A leucine forms the very tip of the target's chain, at the edge of a site rich in aromatic side chains. The target is the abasic site processing protein of Sphingobacteriales bacterium UPWRP_1, and the binder is a 68-residue helical minibinder.

Target: MCGRYVLIASENEVKTTFRISVLEEPLVPNYNAFPTSRMPVITNVQPDVLHLFRWGLIPHWAKDLTIGAKMINARAETLFEKPAFKFPALHQRCLVPANGYFEWYHFNGVKSPFFISCASHQLFAFAGLWSKWNSSTPPQTIYSFTIITVPPVNSIAHLHNRMPLILSPDLYDSWLSATAKPDDIVPMLTTPDMDMEFYPVSNLVNHAANNSPEVIAPL

Starting binder: NKKEEDEKFRKEIFEIFENFTLKDLKRLYKIYEKYLKEEKKKGDKKKERKSKIMLEVLEYLIKKKEKQ

The two are predicted to dock like this:
Amino acid sequence: MCGRYVLIASENEVKTTFRISVLEEPLVPNYNAFPTSRMPVITNVQPDVLHLFRWGLIPHWAKDLTIGAKMINARAETLFEKPAFKFPALHQRCLVPANGYFEWYHFNGVKSPFFISCASHQLFAFAGLWSKWNSSTPPQTIYSFTIITVPPVNSIAHLHNRMPLILSPDLYDSWLSATAKPDDIVPMLTTPDMDMEFYPVSNLVNHAANNSPEVIAPL
Amino acid sequence: NKKEEDEKFRKEIFEIFENFTLKDLKRLYKIYEKYLKEEKKKGDKKKERKSKIMLEVLEYLIKKKEKQ
Repeated sequence: MCGRYVLIASENEVKTTFRISVLEEPLVPNYNAFPTSRMPVITNVQPDVLHLFRWGLIPHWAKDLTIGAKMINARAETLFEKPAFKFPALHQRCLVPANGYFEWYHFNGVKSPFFISCASHQLFAFAGLWSKWNSSTPPQTIYSFTIITVPPVNSIAHLHNRMPLILSPDLYDSWLSATAKPDDIVPMLTTPDMDMEFYPVSNLVNHAANNSPEVIAPL
Repeated sequence: NKKEEDEKFRKEIFEIFENFTLKDLKRLYKIYEKYLKEEKKKGDKKKERKSKIMLEVLEYLIKKKEKQ
């Protein structure tokens, strides 16, 4: 499960990298984004706008928002088989900007957090899906997202058996295309040819309230 | 005291990395070499000392695995 990530890029870096013209809210550095956090995304329906959506996809048919806690990741291998993800995969895709993410290495009963990042890009995007959920009691609308996962690249396969789907920059427009069909989407749902870097960090990341540069400091 | 803190840290990182592959240990070594250069430029002596200990442990583990 890919359940923690980092977005500390400046507004100018995000605007330049993703060709954003509008930020709905000021970009606040986050060294420890956790499920239910409102995080920046770029949708296929407004590809020049940076939105803040809730992490943990709430399907439009959900009775309440609690299902979102279980929907923080979507496995690429079964994306079109899952009721929560099938429609979003075809119609409601997003980019999820990030500088890196955390995984816990398990060895001899010990859990050791590692910060993982892309060797070639300090700022990149996960492939995600989004959803709009409406409630009438009380009236509210929640926009939410999930991060697609794939099998890991070889360089990090020993750390964890899943990774977030990191898109190469040349795929951003295709992923956000309003007219994309399954034949356009499915080829992008594979482990990227990408070199990853990693190092151990302290257990500060284990506490969701910790949001400081020390969270990503090497151990 | 400082020597006791260093030895505690050294033991912790040895336990983390002793079963990493040779390829991974070499990759980590390069990362910490680069990081040490950045820490020296900033003058952060505490981080410099920790990075030096990390490099010592990684070098030891690399040599050990190269002999296997």

All structures and effects described here are a model's predictions, unverified by experiment. Each mutant is made from, and compared with, the best design so far, called the baseline. Mutations are always in the binder, and residues numbered above 100 are the target's.

Problem: What does Y32E, in helix 2, do to binding?

Solution: It is predicted to weaken binding greatly, and the baseline stays. Y32 packs against target P218 and hydrogen-bonds to the backbone of L219. The mutant has no reliable pose, so its contacts are unknown, but a shorter, charged glutamate probably replaces neither interaction.

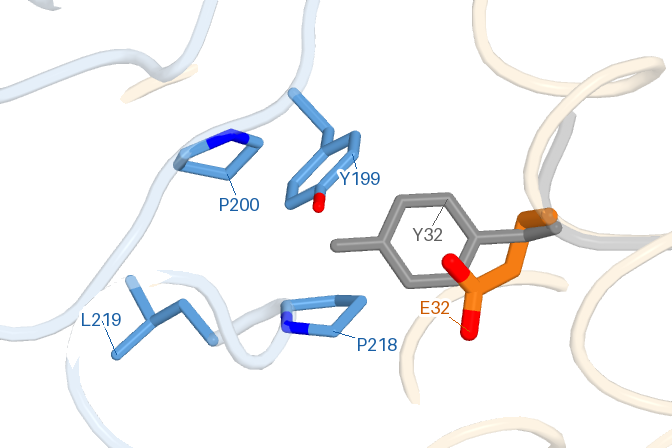
Y32E overlaid on the earlier pose near P218 and L219, with the old side chain gray, the new one orange and target residues blue. The close-ups each come from a single predicted structure, whose polar contacts are dashed; the discussion ignores those that don't recur across predictions.

Problem: How does Y35F, a turn further along, fare?

Solution: Predicted binding is much stronger, and Y35F enters the baseline. The ring keeps its contact with target P218 and adds Y199. Shedding the hydroxyl may let it settle against these largely nonpolar neighbors.

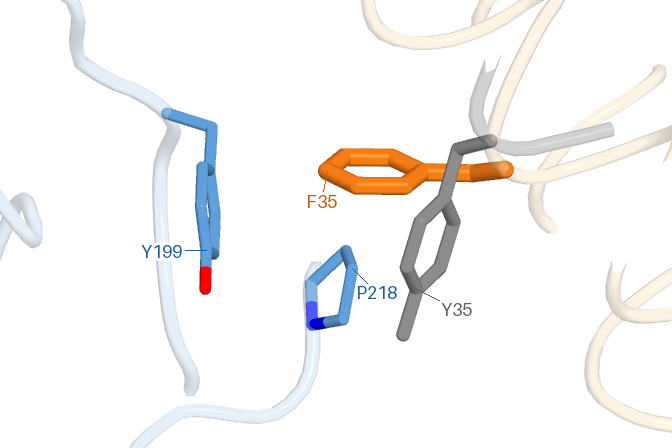
Y35F beside target Y199 and P218.

Problem: What follows from M54V in helix 3?

Solution: This mutation is predicted to strengthen binding and is kept. Methionine grazes target P200 and L219, valine only L219. Elsewhere, binder I13 now meets L219 and E18 meets F107, so the smaller side chain may act indirectly, letting helix 1 sit closer.

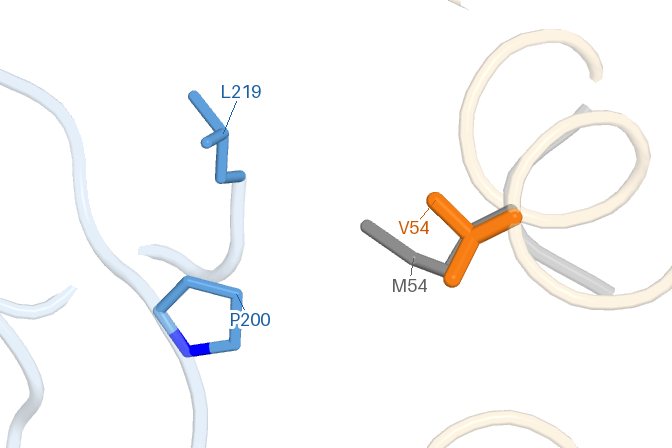
M54V near target P200 and L219.

Problem: What about N19L, in the loop after helix 1?

Solution: The model predicts weaker binding, so N19 stays. Asparagine rests against target F107, whereas leucine only brushes Y105. Binder I16 gains contact with F107, but E18 loses it. A small polar residue may suit this loop's shape better.

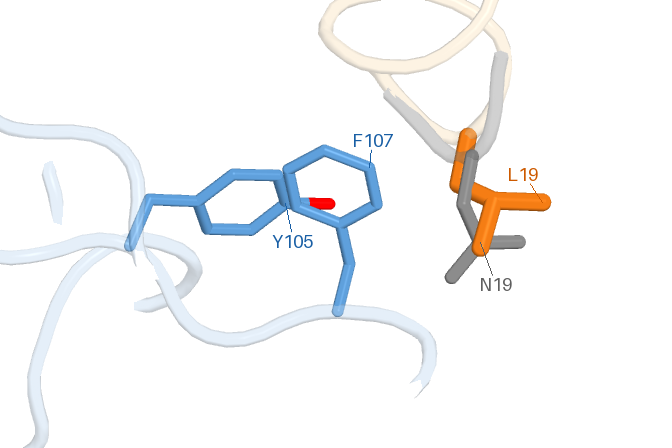
N19L with target Y105 and F107.

Problem: How does the same loop respond to F20I?

Solution: Binding is predicted to weaken sharply, and the mutant is dropped. F20 nestles among target Y105, F114, H158, L159 and F198, of which isoleucine retains only Y105. Though hydrophobic, it apparently lacks the reach and flat face this pocket needs.

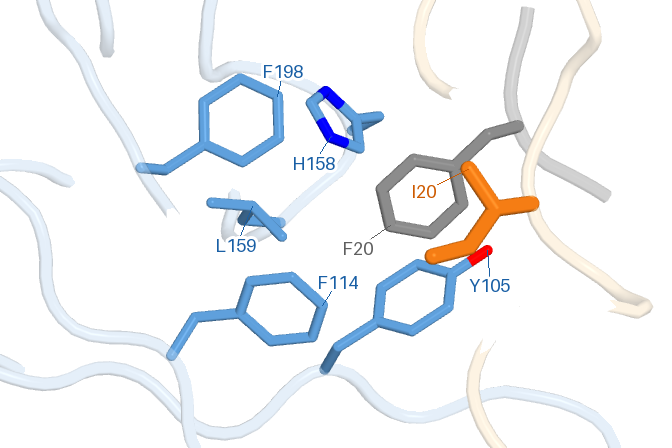
F20I among target Y105, F114, H158, L159 and F198.

Problem: What happens with F9H+K34R, in helices 1 and 2?

Solution: The pair is predicted to strengthen binding, and both are carried forward. H9 lies against target L219 as F9 did, and binder E12 joins it there. R34 forms a salt bridge with E197, which K34 hardly reached. That charge pairing could help, but neither mutation is tested alone, so the credit cannot be assigned.

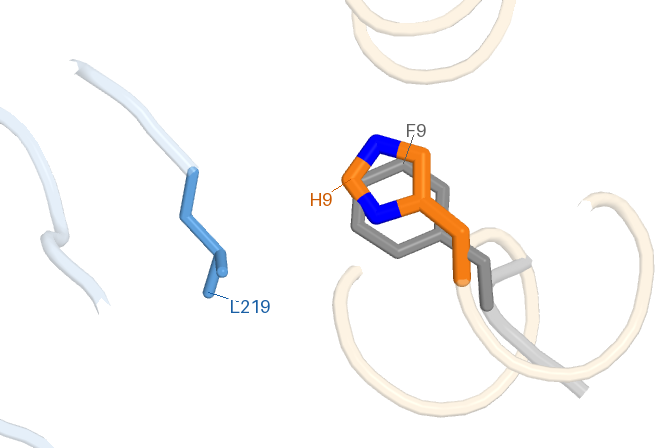
F9H beside target L219.

Problem: What is the effect of L28Y in helix 2?

Solution: Predicted binding is about the same, and L28 remains. Tyrosine keeps leucine's contact with target F198, adds F114 and H158, and hydrogen-bonds to H158. Binder R27 and I31 also gain F198. However, F17 loses F114, D24 loses F198, and R27 loses its salt bridge to D195, so gains and losses may cancel.

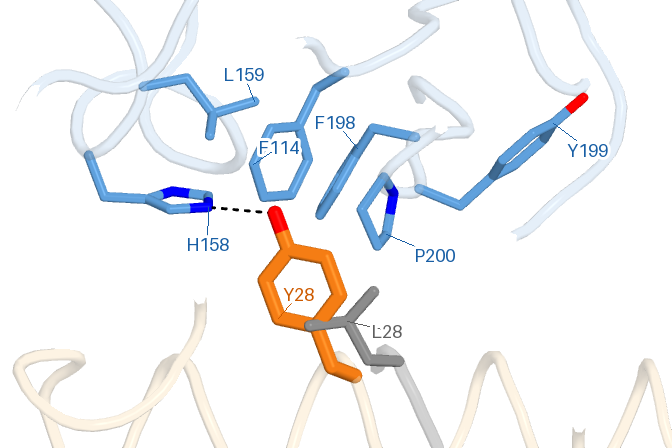
L28Y near target F114, H158 and F198.

Problem: How does the loop mutation F20Y compare with the baseline?

Solution: It is predicted to bind far more weakly and is set aside. The ring still meets target Y105, F114 and H158, but no longer L159. Binder E18 loses F107, and the R27 bridge to D195 breaks. The pocket plausibly has no room for a polar hydroxyl.

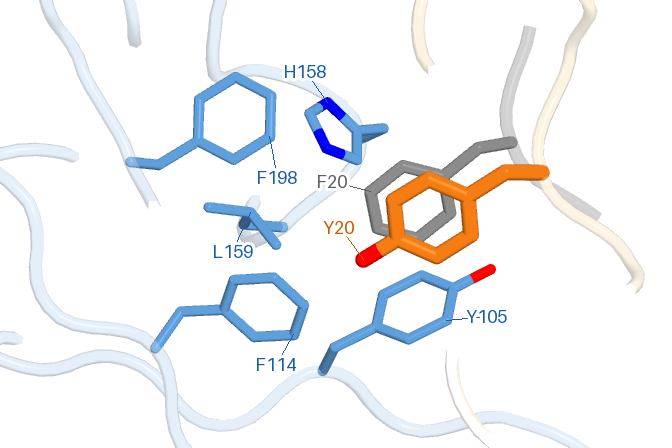
F20Y among target Y105, F114, H158, L159 and F198.

Problem: What does K47R do in helix 3?

Solution: It leaves predicted binding essentially unchanged and is not kept. Lysine skims target E214, while arginine hydrogen-bonds to the backbone of P218. Such a peripheral bond may be worth little in competition with water.

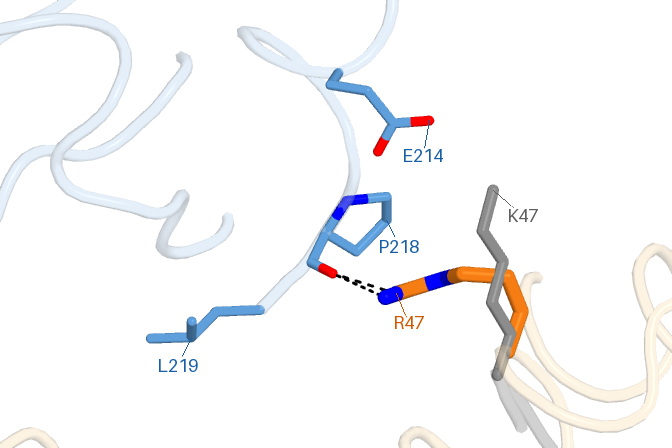
K47R near target E214, P218 and L219.

Problem: What comes of K8A in helix 1?

Solution: No real change in binding is predicted, and K8 stays. Neither lysine nor alanine makes lasting contact with the target, which probably explains the indifference.

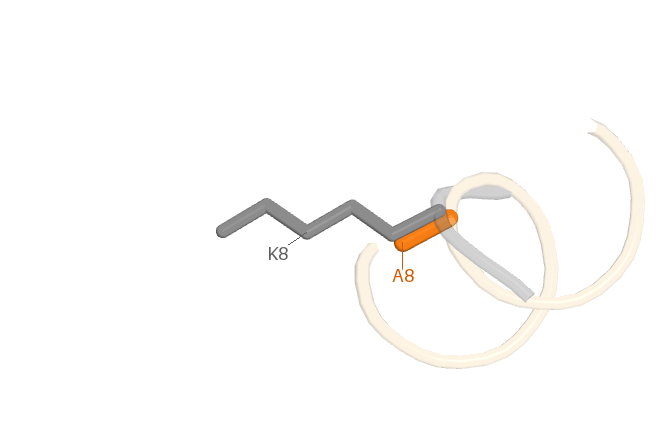
K8A, with no target residue close enough to draw.

Problem: How does I31T+K47R, in helices 2 and 3, perform?

Solution: Predicted binding holds steady, as does the baseline. I31 lies against target E197, whereas the smaller, polar threonine just grazes F198. R47 again trades a glancing contact with E214 for a bond to the P218 backbone. Since K47R alone is neutral, I31's contact seems dispensable.

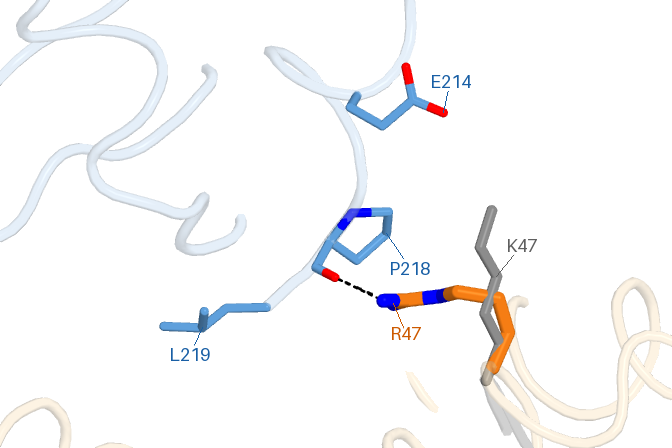
K47R near target E214, P218 and L219.

Problem: What does N19D do in the loop?

Solution: The mutant is expected to bind about as well as the baseline and is not adopted. Aspartate rests on target F107 just as asparagine does. Taken with N19L, this suggests that a compact polar shape matters more here than charge.

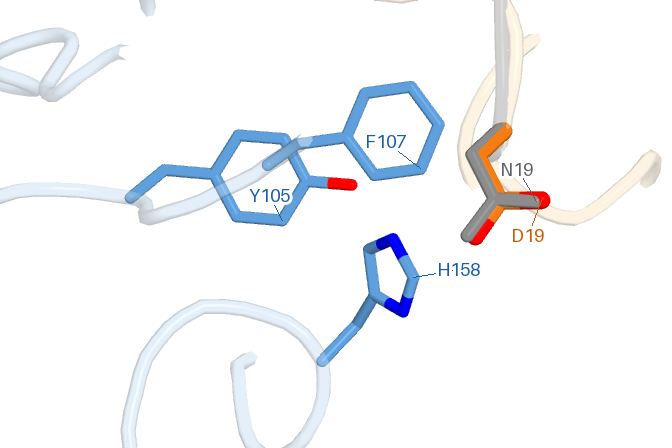
N19D with target Y105, F107 and H158.

Problem: What is the result of V54I in helix 3?

Solution: It is predicted to weaken binding, so V54 remains. Both residues only brush target L219. Binder Y32 gains Y199 but loses its hydrogen bond to the L219 backbone, and D24 loses F198. Like methionine, isoleucine may be too bulky for the surrounding residues to sit well.

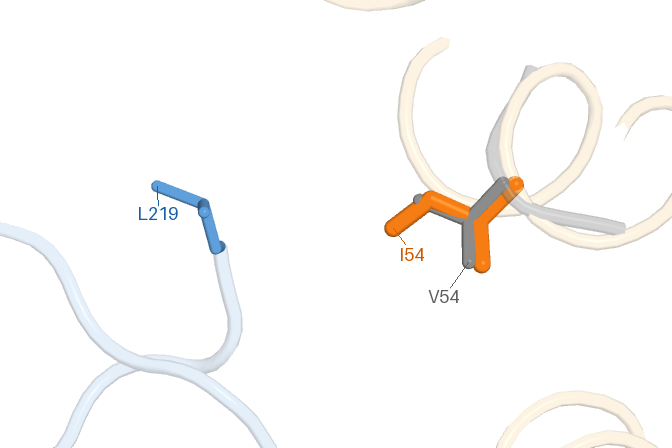
V54I beside target L219.

Problem: How does F20Q+R34K, in the loop and helix 2, fare?

Solution: Predicted binding falls steeply, and neither mutation is kept. Glutamine holds on to target Y105 but gives up F114, H158 and L159. Binder I16 gains P200, while F17, E18 and D24 lose contacts. K34 preserves the salt bridge with E197, so the vacated pocket is the likelier cause, although the mutations are not separated.

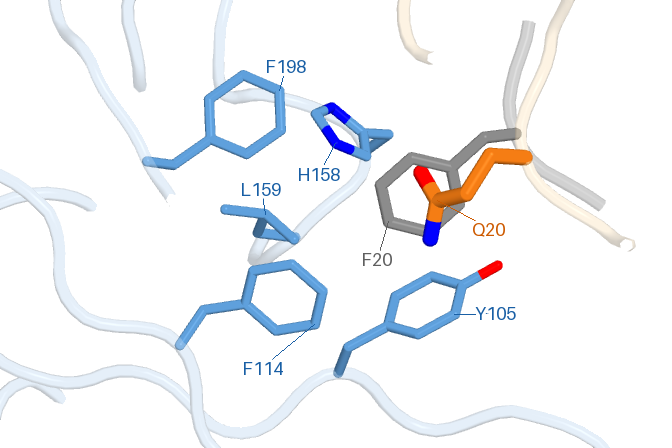
F20Q among target Y105, F114, H158, L159 and F198.

Problem: What follows from D24N+R27A in helix 2?

Solution: The model predicts similar binding, and the baseline stands. Position 24 moves from target F198 to H158, with which asparagine forms a hydrogen bond. A27 touches F198 but lacks arginine's salt bridge to D195 and hydrogen bond to the M196 backbone. Either those bonds contribute little or the new contacts compensate.

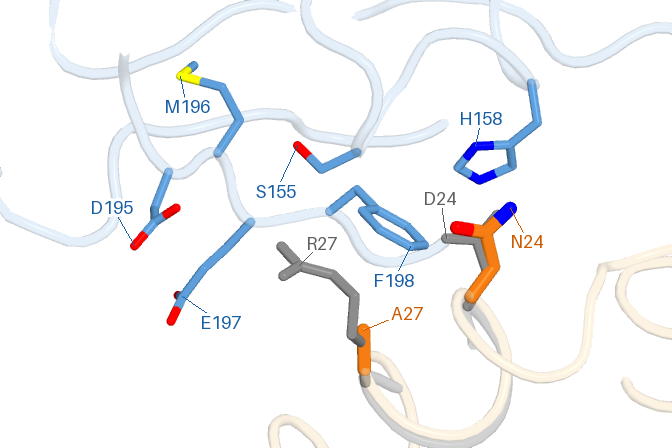
D24N+R27A near target H158, D195, M196 and F198.

Problem: What about K47Y in helix 3?

Solution: Predicted binding is again little changed, and K47 stays. Tyrosine leans on target A217 in place of lysine's faint contact with E214. With lysine, arginine and tyrosine all comparable, this position appears to contribute little.

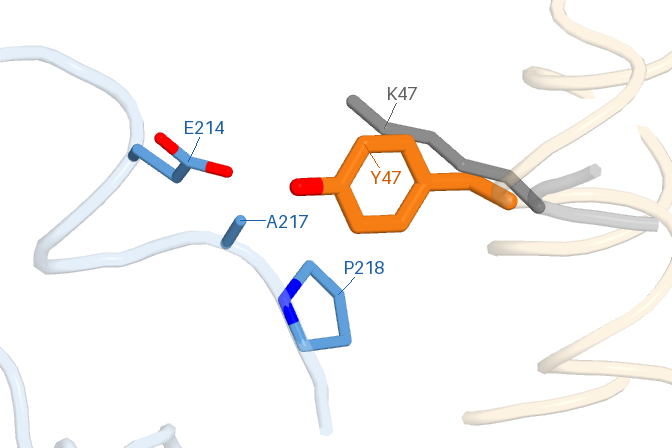
K47Y near target E214, A217 and P218.

Problem: What does K11Q+I31T, in helices 1 and 2, do?

Solution: It makes no appreciable difference to predicted binding and is not carried forward. Position 11 has no steady target contact as lysine or glutamine. T31 again gives up target E197 for a light touch on F198, supporting the view that this position is tolerant.

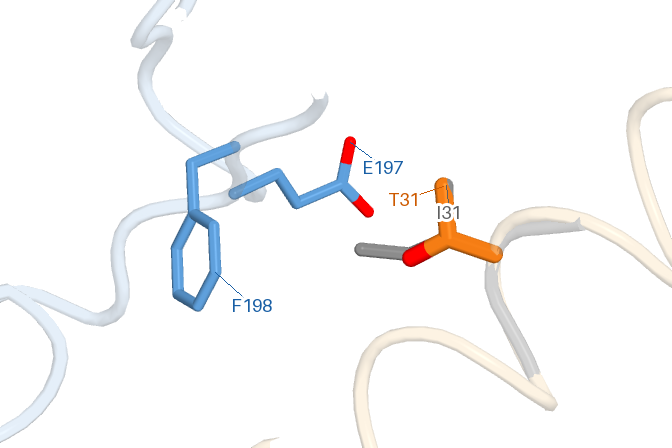
I31T beside target E197 and F198.

The best design overall carries F9H+K34R+Y35F+M54V. It has a confidently modelled interface and is predicted to bind much more strongly than the starting binder.

Final binder: NKKEEDEKHRKEIFEIFENFTLKDLKRLYKIYERFLKEEKKKGDKKKERKSKIVLEVLEYLIKKKEKQ

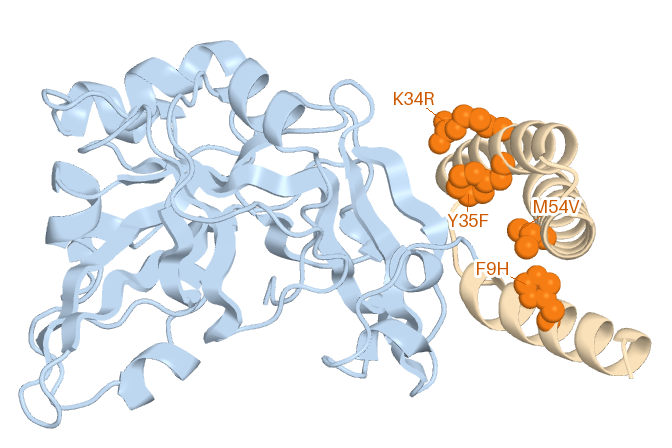
The final complex, with the target pale blue, the binder pale orange and the mutated side chains as orange spheres.

The predictions favor a binder with aromatic rings in two regions. One is the pocket of target Y105, F114, H158 and L159, which wants phenylalanine at binder position 20, with I16 and F17 alongside on F114. The other is the target's tail, where binder Y32 covers P218 and bonds to the L219 backbone, while phenylalanine at 35 spans Y199 and P218.

Around these anchors, the model favors a compact valine at 54 and asparagine or aspartate at 19, against target F107. Histidine at 9, against L219, and arginine at 34, paired with E197, are supported only as a pair. Binder positions 8, 11, 31 and 47 tolerate the changes tried, as do 28 and the 24 and 27 pair, but new contacts among them bring no predicted gain.

The predictions argue against isoleucine, tyrosine and probably glutamine at 20, glutamate at 32, a hydroxyl on the ring at 35, leucine at 19, and side chains larger than valine at 54.